Minibinder design against a molybdate transport regulator

The target is a molybdate transport system regulatory protein from Cyclobacteriaceae, possibly a single domain of it. The site combines a strand near its N-terminus with a largely hydrophobic helical surface toward its C-terminus. All structures here are predicted, and every effect is computed from the modelled interface rather than measured.

Target sequence: MANKTLKIKCWIEVDESRFFGPGRAELLELIDTQGSVSKASKTMGMSYKKAWDMVTDLNTRSPEPFVLLQKGGSKGGSAELTEFGRKFLKQFQELERKLRIIAKEGEGLMAKL

Starting 87-residue minibinder: EEEEEREKRRRKAKMKLFLDLEVEIEEDEDEEEEDEEVKELEKIFNRIYKEAKRYAKKFAKPFEKFLGAPIVVVAKFSIERIKEEDQ

A model of the two together, with the target as the first chain:
Amino acid sequence: MANKTLKIKCWIEVDESRFFGPGRAELLELIDTQGSVSKASKTMGMSYKKAWDMVTDLNTRSPEPFVLLQKGGSKGGSAELTEFGRKFLKQFQELERKLRIIAKEGEGLMAKL
Amino acid sequence: EEEEEREKRRRKAKMKLFLDLEVEIEEDEDEEEEDEEVKELEKIFNRIYKEAKRYAKKFAKPFEKFLGAPIVVVAKFSIERIKEEDQ
Repeated sequence: MANKTLKIKCWIEVDESRFFGPGRAELLELIDTQGSVSKASKTMGMSYKKAWDMVTDLNTRSPEPFVLLQKGGSKGGSAELTEFGRKFLKQFQELERKLRIIAKEGEGLMAKL
Repeated sequence: EEEEEREKRRRKAKMKLFLDLEVEIEEDEDEEEEDEEVKELEKIFNRIYKEAKRYAKKFAKPFEKFLGAPIVVVAKFSIERIKEEDQ
């Protein structure tokens, strides 16, 4: 019997360069919950430098920043999502959720062939 | 002059939302494909493709005004047949 699976991937490019996708969405979600780029990067198994570069790229290539970064004081730096960043993240996560539902429905239809 | 430069940058700045839909078909040696099954698969793909694209356009539309640039949805689908893995 033929087995059929359906994968739907989505990402956003700005000026023909990757800008936002599942990895950056996960990073922002973790920053939102953990308040720190350092903690978020550790949770993802990603180097701090890579995570910082992703945040900086988002802030630089967008008309509004995604993340507010507070420079380290006596306790180190902190991070929080802007209203724009949180709204963008939520809308992207909703798209991902809907696409996963669509993919599962499609697999169910194809299994009946 | 400054306005003209800003306008040129806006026209060059593009957001593209990519949708990549991939179907993997694992085929048995004993199973033969029929033209009717292929046609039904294509109908299902077209339906899924349209639904995913419609939803993606809804996601992109509010941000066009905010970002000052149009968002083009670019969708691709492909069928990958997985057969014998001899070698």

Round 1 tests Lys16Leu and Phe59Tyr in the binder. Lys16, on its strand, makes a backbone hydrogen bond with target Glu13, while Phe59, on its second helix, rests against target Ile12, Gln91, Phe92 and Leu95. Should these substitutions be adopted, the target is predicted to be held more tightly. The strand pairing slides by two residues, so Leu16 bonds to the backbone of target Trp11 and lies against Trp11 and Glu13. Tyr59 only grazes target Gln91 and Leu95. Leucine may suit the tryptophan ring, though neither change is tested alone. Both enter the working design.

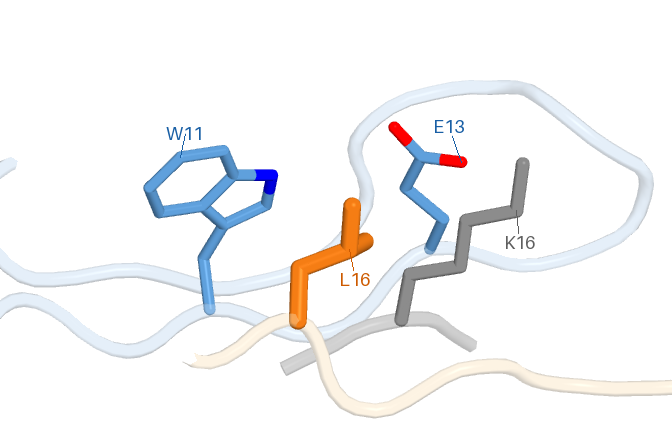
Lys16Leu beside target Trp11 and Glu13, with the earlier binder overlaid on the new pose, the old side chain gray, the new one orange and target residues blue. In every panel, a dashed line is a polar contact in that particular model; some don't hold up in repeat predictions, and the text doesn't count them.

Round 2 tests Leu21Ser and Gly68Met. Strand residue Leu21 touches target Leu6 and Met110, and loop residue Gly68 brushes target Pro63. Put simply, the pair is expected to make the binder stick far less tightly. Met68 settles against target Pro63, but Ser21 has no stable partner and the pose moves. Serine is probably too small and polar for this hydrophobic patch. Neither is kept.

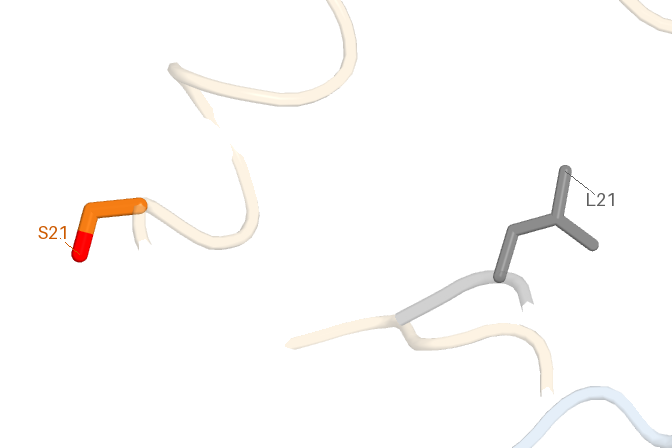
Leu21Ser, with the earlier binder overlaid on the new pose.

Round 3 tests Leu16Tyr and Glu26Tyr, at opposite ends of the strand. Leu16 contacts target Trp11 and Glu13, and Glu26 just reaches target Met1. Against the working design, the variant is predicted to bind about equally well. Tyr16 repeats the leucine's contacts, and Tyr26 lies against target Met1 and Ala2, a terminus perhaps too flexible to offer much. Both are set aside.

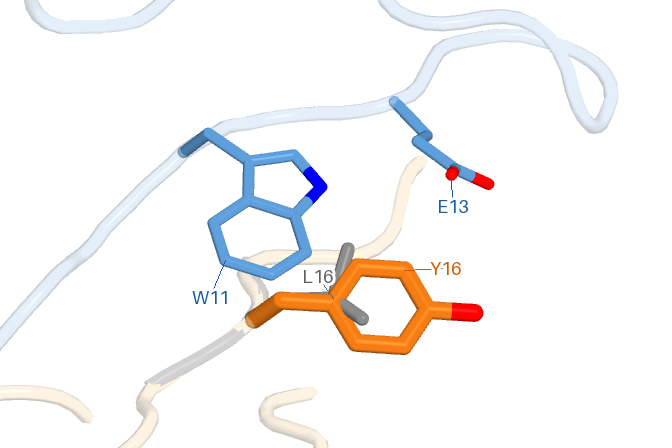
Leu16Tyr with target Trp11 and Glu13.

Round 4 tests Leu19Thr and Glu26Asp. On the strand, Leu19 sits against target Ile8 and Glu26 skims target Met1. When both are introduced, predicted binding is greatly weakened. Neither new residue holds a contact, and the shifted binder loses its backbone bonds to target Glu13 and Asp15. Removing a hydrophobic anchor at 19 seems the likelier cause. The pair is dropped.

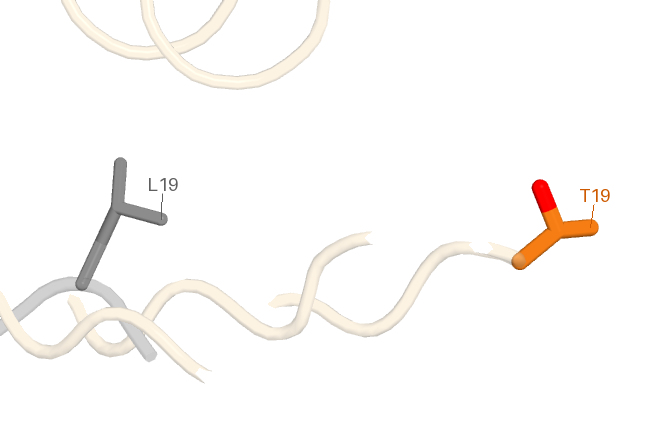
Leu19Thr, with the previous binder superposed on the new pose.

Round 5 tests Asp20Leu and Tyr55Asp. Asp20 pairs with the backbone of target Lys7, and helix residue Tyr55 covers target Leu95, Lys98 and Ile102. With these in place, the modelled hold on the target is far weaker. Both positions disengage and the pose changes. A short, charged aspartate probably cannot replace a ring lying on nonpolar side chains, although Leu20 may share the blame. Neither is retained.

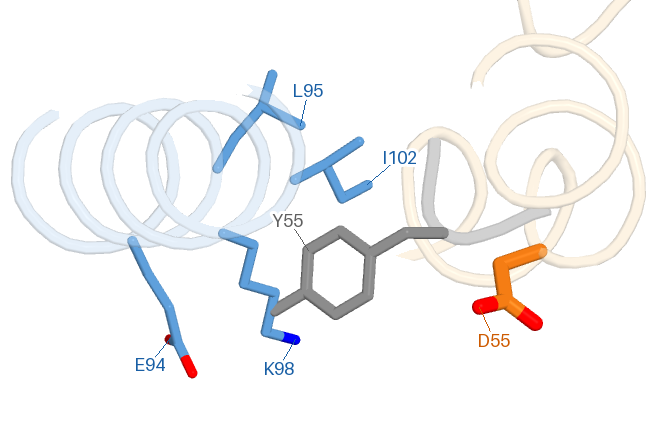
Tyr55Asp with target Glu94, Leu95, Lys98 and Ile102.

Round 6 tests Leu21Val, Leu41Ile and Pro62Ile. Leu21 touches target Leu6 and Met110. On the helix, Leu41 meets target Lys4, Met110 and Leu113, and Pro62 meets target Gln91. In short, the three are predicted to make the binder stick more tightly. The isoleucines keep the same partners, while Val21 faces target Ile8 as the strand returns to its starting register. Valine favors strands, and replacing proline may steady the helix, but their contributions cannot be separated. All three join the working design.

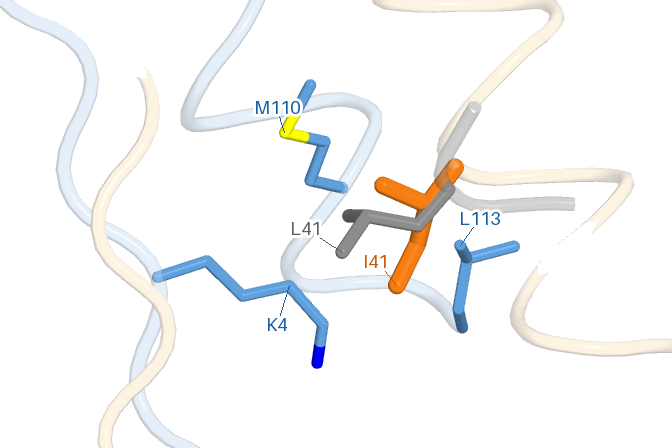
Leu41Ile with target Lys4, Met110 and Leu113.

Round 7 tests Glu24Ser and Glu51Val. Glu24 pairs with the backbone of target Thr5 and forms a salt bridge with target Lys7. Helix residue Glu51 touches target Ile102, near the like charge of target Glu105. Compared with the working design, predicted binding is about unchanged. Ser24 keeps the backbone bond and Val51 the isoleucine contact. Either the lost attraction and relieved repulsion cancel, or both are minor. Neither substitution is kept.

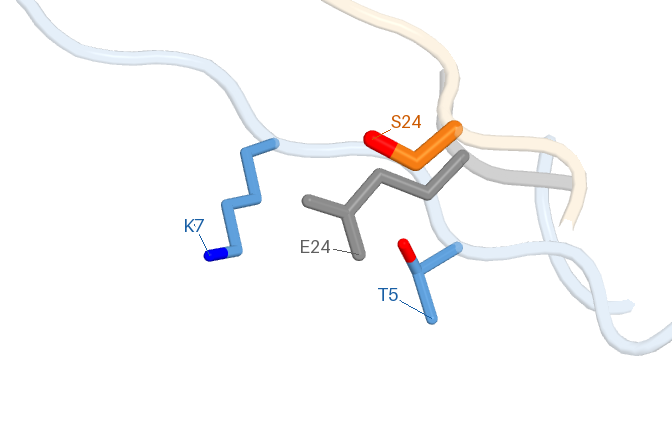
Glu24Ser with target Thr5 and Lys7.

Round 8 tests Glu24Thr, Glu26Ile and Phe66Ile. Glu24 engages target Thr5 and Lys7, Glu26 pairs with target Asn3, and helix residue Phe66 lies among target Phe84, Lys87, Phe88 and Gln91. When these are introduced, computed binding stays essentially level. The backbone bonds survive, the salt bridge goes, and Ile66 loses only target Gln91, suggesting that an aliphatic side chain can serve here. The working design stands.

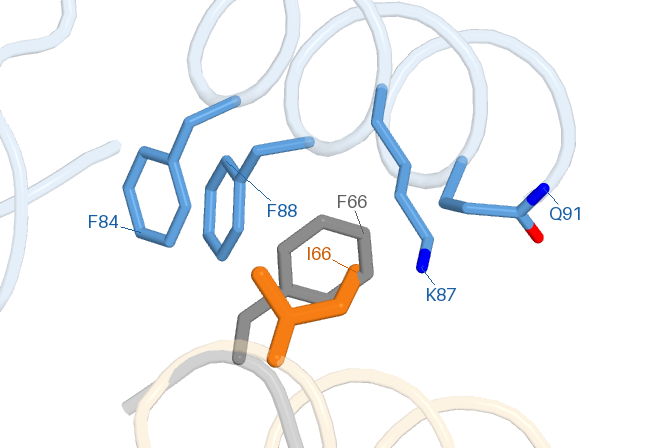
Phe66Ile with target Phe84, Lys87, Phe88 and Gln91.

Round 9 tests Lys14His in a loop and Glu22Val on the strand. The old residues make backbone bonds with target Asp15 and Lys7, respectively. Should both be adopted, the target is expected to be held about as tightly. Val22 keeps its bond, while His14 only brushes target Glu13, Val14 and Asp15, so this end of the pairing may contribute little. Neither goes forward.

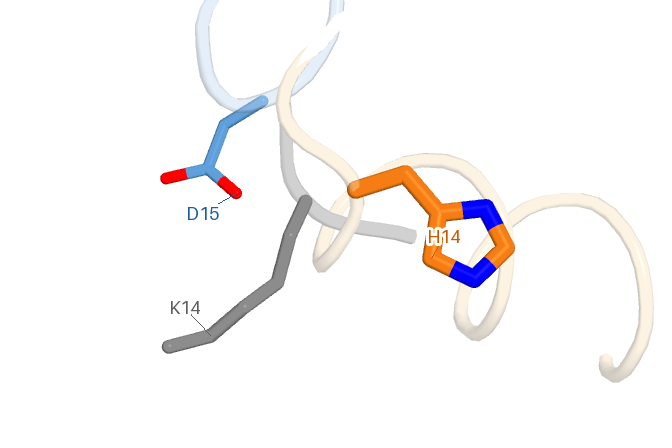
Lys14His with target Asp15.

Round 10 tests Asp20Asn, Glu22Asp and Glu26Thr. These positions pair with target Lys9, Lys7 and Asn3, and Asp20 also leans on target Trp11. Put simply, the modelled binder sticks much as before. All these contacts persist, plausibly because main-chain bonds depend little on these side chains. The set is left out.

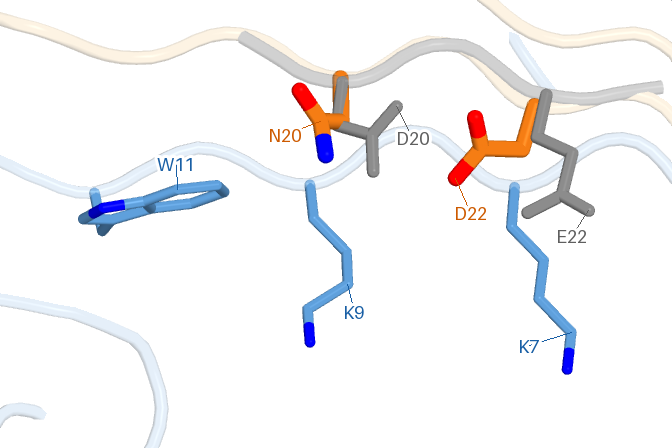
Asp20Asn and Glu22Asp with target Lys7, Lys9 and Trp11.

Round 11 reverses two charges with Glu22Lys and Glu31Arg. Glu22 pairs with target Lys7, and loop residue Glu31 has no regular partner. Against the working design, the predicted result is a comparable binder. Lys22 keeps the backbone bond and Arg31 stays free, so charge seems unimportant at these positions. Neither is adopted.

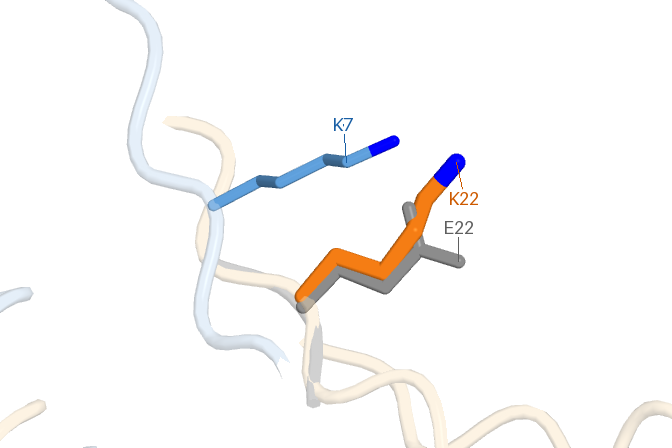
Glu22Lys with target Lys7.

Round 12 tests Val23Leu and Glu33Ile. Strand residue Val23 touches target Leu6 and Met110, and loop residue Glu33 grazes target Ala2. When the pair is introduced, predicted binding improves. Leu23 keeps both partners, Ile33 rests on target Ala2, and binder Phe45 now reaches target Leu6. The larger leucine may fill the hydrophobic space more fully, or the loop contact may help. Both enter the working design.

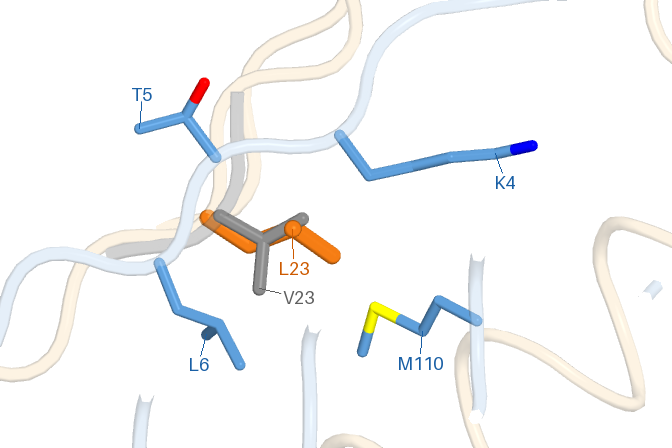
Val23Leu with target Lys4, Thr5, Leu6 and Met110.

Round 13 tests Ala13Phe, Leu17Glu and Arg47Glu. Strand residue Leu17 sits on target Ile12, while Ala13 in a loop and Arg47 on the helix lightly touch target Asp15 and Leu109, respectively. Should these be adopted, the predicted hold will be far weaker. Phe13 and Glu17 find no lasting contact, and Glu47 remains marginal. The pose rearranges, bringing binder Ile71 onto target Ile12 and Val14. A charge at hydrophobic position 17 is the likeliest cause. All are discarded.

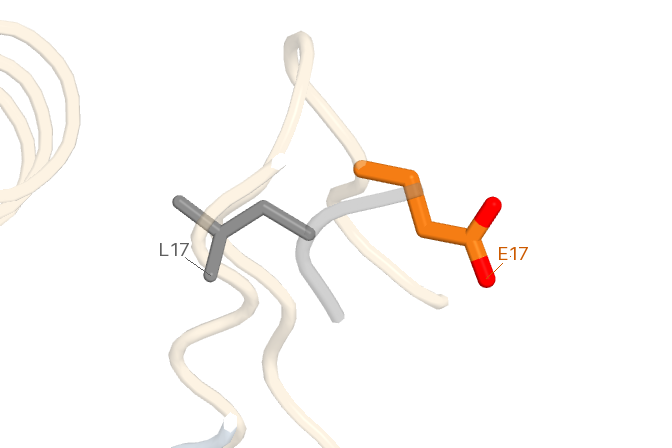
Leu17Glu, with the earlier binder overlaid on the new pose.

Round 14 tests Phe18His and Glu24Thr. Phe18 bonds to the backbone of target Trp11 and lies against Trp11 and Glu13, while Glu24 pairs with target Thr5. In short, the binder is expected to stick about as well as before. These contacts remain, and His18 adds a hydrogen bond to target Glu13, perhaps worth little in competition with water. Neither is kept.

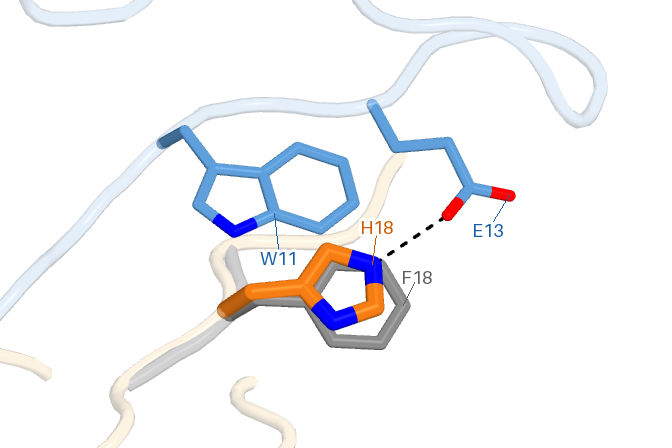
Phe18His with target Trp11 and Glu13.

Round 15 combines Phe18His with Ile48Ala. Phe18 contacts target Trp11 and Glu13, and helix residue Ile48 meets target Leu6, Ile102 and Gly106. Relative to the working design, computed binding is about the same. His18 again bonds to target Glu13, while Ala48 scarcely reaches target Leu6 and Ile102. Binder Ile44 picks up target Gly106, which may partly compensate. The working design stays.

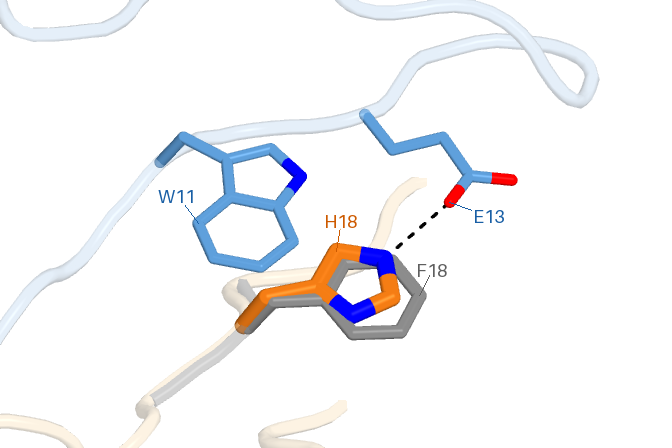
Phe18His beside target Trp11 and Glu13.

Round 16 tests Arg10Met and Glu24Thr. Arg10, in the first helix, has no consistent target contact, and Glu24 pairs with target Thr5. When both are introduced, predicted binding is essentially unchanged. Met10 is also unengaged and Thr24 preserves the pairing, so the interface probably feels neither. Both are left out.

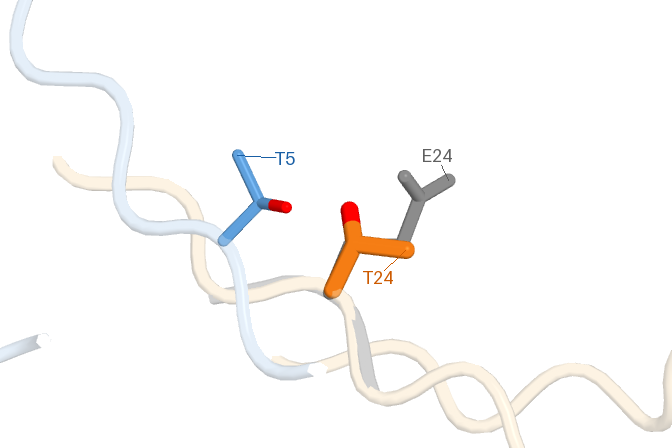
Glu24Thr with target Thr5.

Round 17 tests Phe18Leu and Leu23Gln. Phe18 lies on target Trp11 and Glu13, and Leu23 on target Leu6 and Met110. With these adopted, the target is predicted to be held more weakly. Both positions lose their partners, and the shifted binder gives up backbone bonds to target Glu13 and Asp15. Polar glutamine likely fits poorly where valine and leucine both sit, though losing the ring at 18 may also count. Neither is retained.

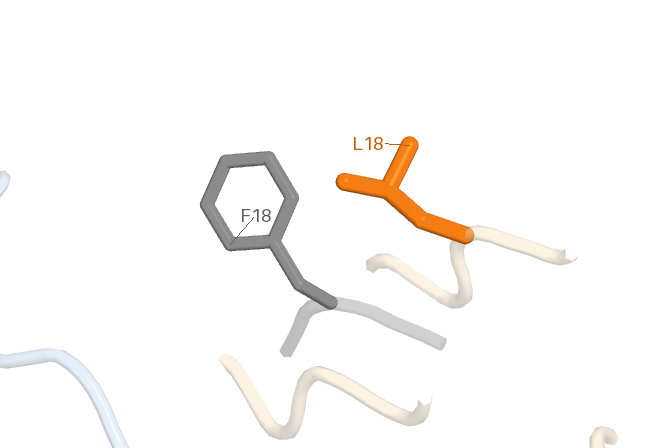
Phe18Leu, with the previous binder superposed on the new pose.

Round 18 tests Tyr55Met and Leu67Asn, both on the second helix. Tyr55 covers target Lys98 and Ile102, and Leu67 meets target Phe19 and Phe88. Put simply, the modelled binder sticks far less tightly. Met55 moves to target Glu94 and Leu95, Asn67 holds no contact, and binder Leu19 leaves target Leu99. Losing the tyrosine ring or the nonpolar cover on the phenylalanines could explain the drop. Both are rejected.

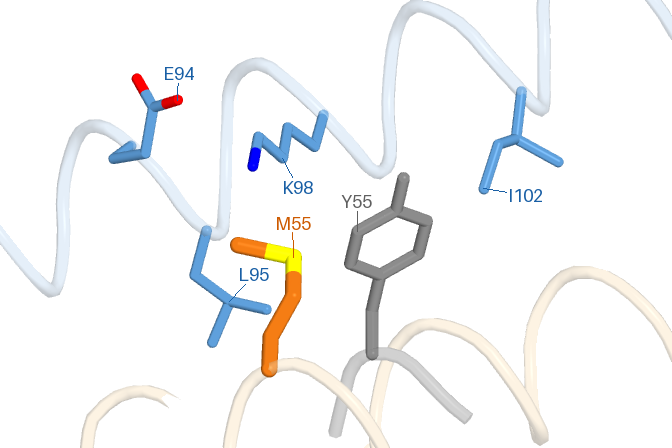
Tyr55Met with target Glu94, Leu95, Lys98 and Ile102.

The best design overall comes from round 12 and is predicted to bind far better than the start. It carries Lys16Leu, Leu21Val, Val23Leu, Glu33Ile, Leu41Ile, Phe59Tyr and Pro62Ile.

Final sequence: EEEEEREKRRRKAKMLLFLDVELEIEEDEDEEIEDEEVKEIEKIFNRIYKEAKRYAKKYAKIFEKFLGAPIVVVAKFSIERIKEEDQ

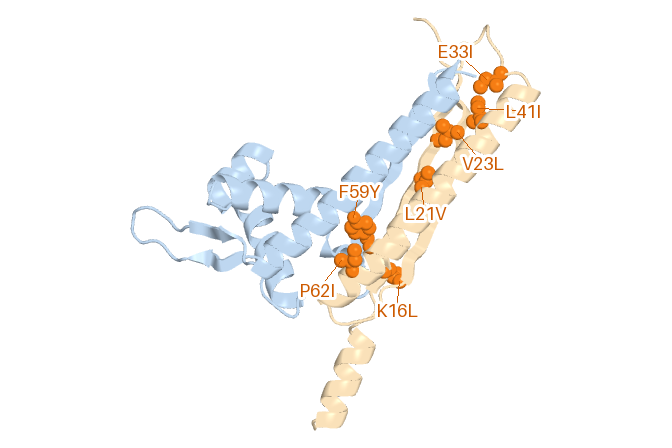
The final complex, with the target pale blue, the binder pale orange and side chains that differ from the start as orange spheres.

The predictions favor a binder strand paired along the target from Asn3 to Asp15, with hydrophobic side chains on one face. Binder Leu17, Leu19, Val21 and Leu23 meet target Ile12, Leu99, Ile8 and the Leu6 and Met110 patch, respectively. The other face is more permissive: position 16 accepts leucine or tyrosine, 18 accepts phenylalanine or histidine beside target Trp11, and 22, 24 and 26 tolerate varied side chains.

Along the binder's second helix, the favored design sets Ile41, Ile44 and Phe45 around target Met110, Tyr55 and Tyr59 beside target Lys98, and Phe63, Phe66 and Leu67 around target Phe88, with isoleucine replacing proline at 62. Smaller nonpolar residues appear tolerable at 48 and 66. The predictions argue against polar or charged residues at binder positions 17, 19, 21, 23 and 67, and against giving up the ring at 55, although each warning rests on substitutions made in combination.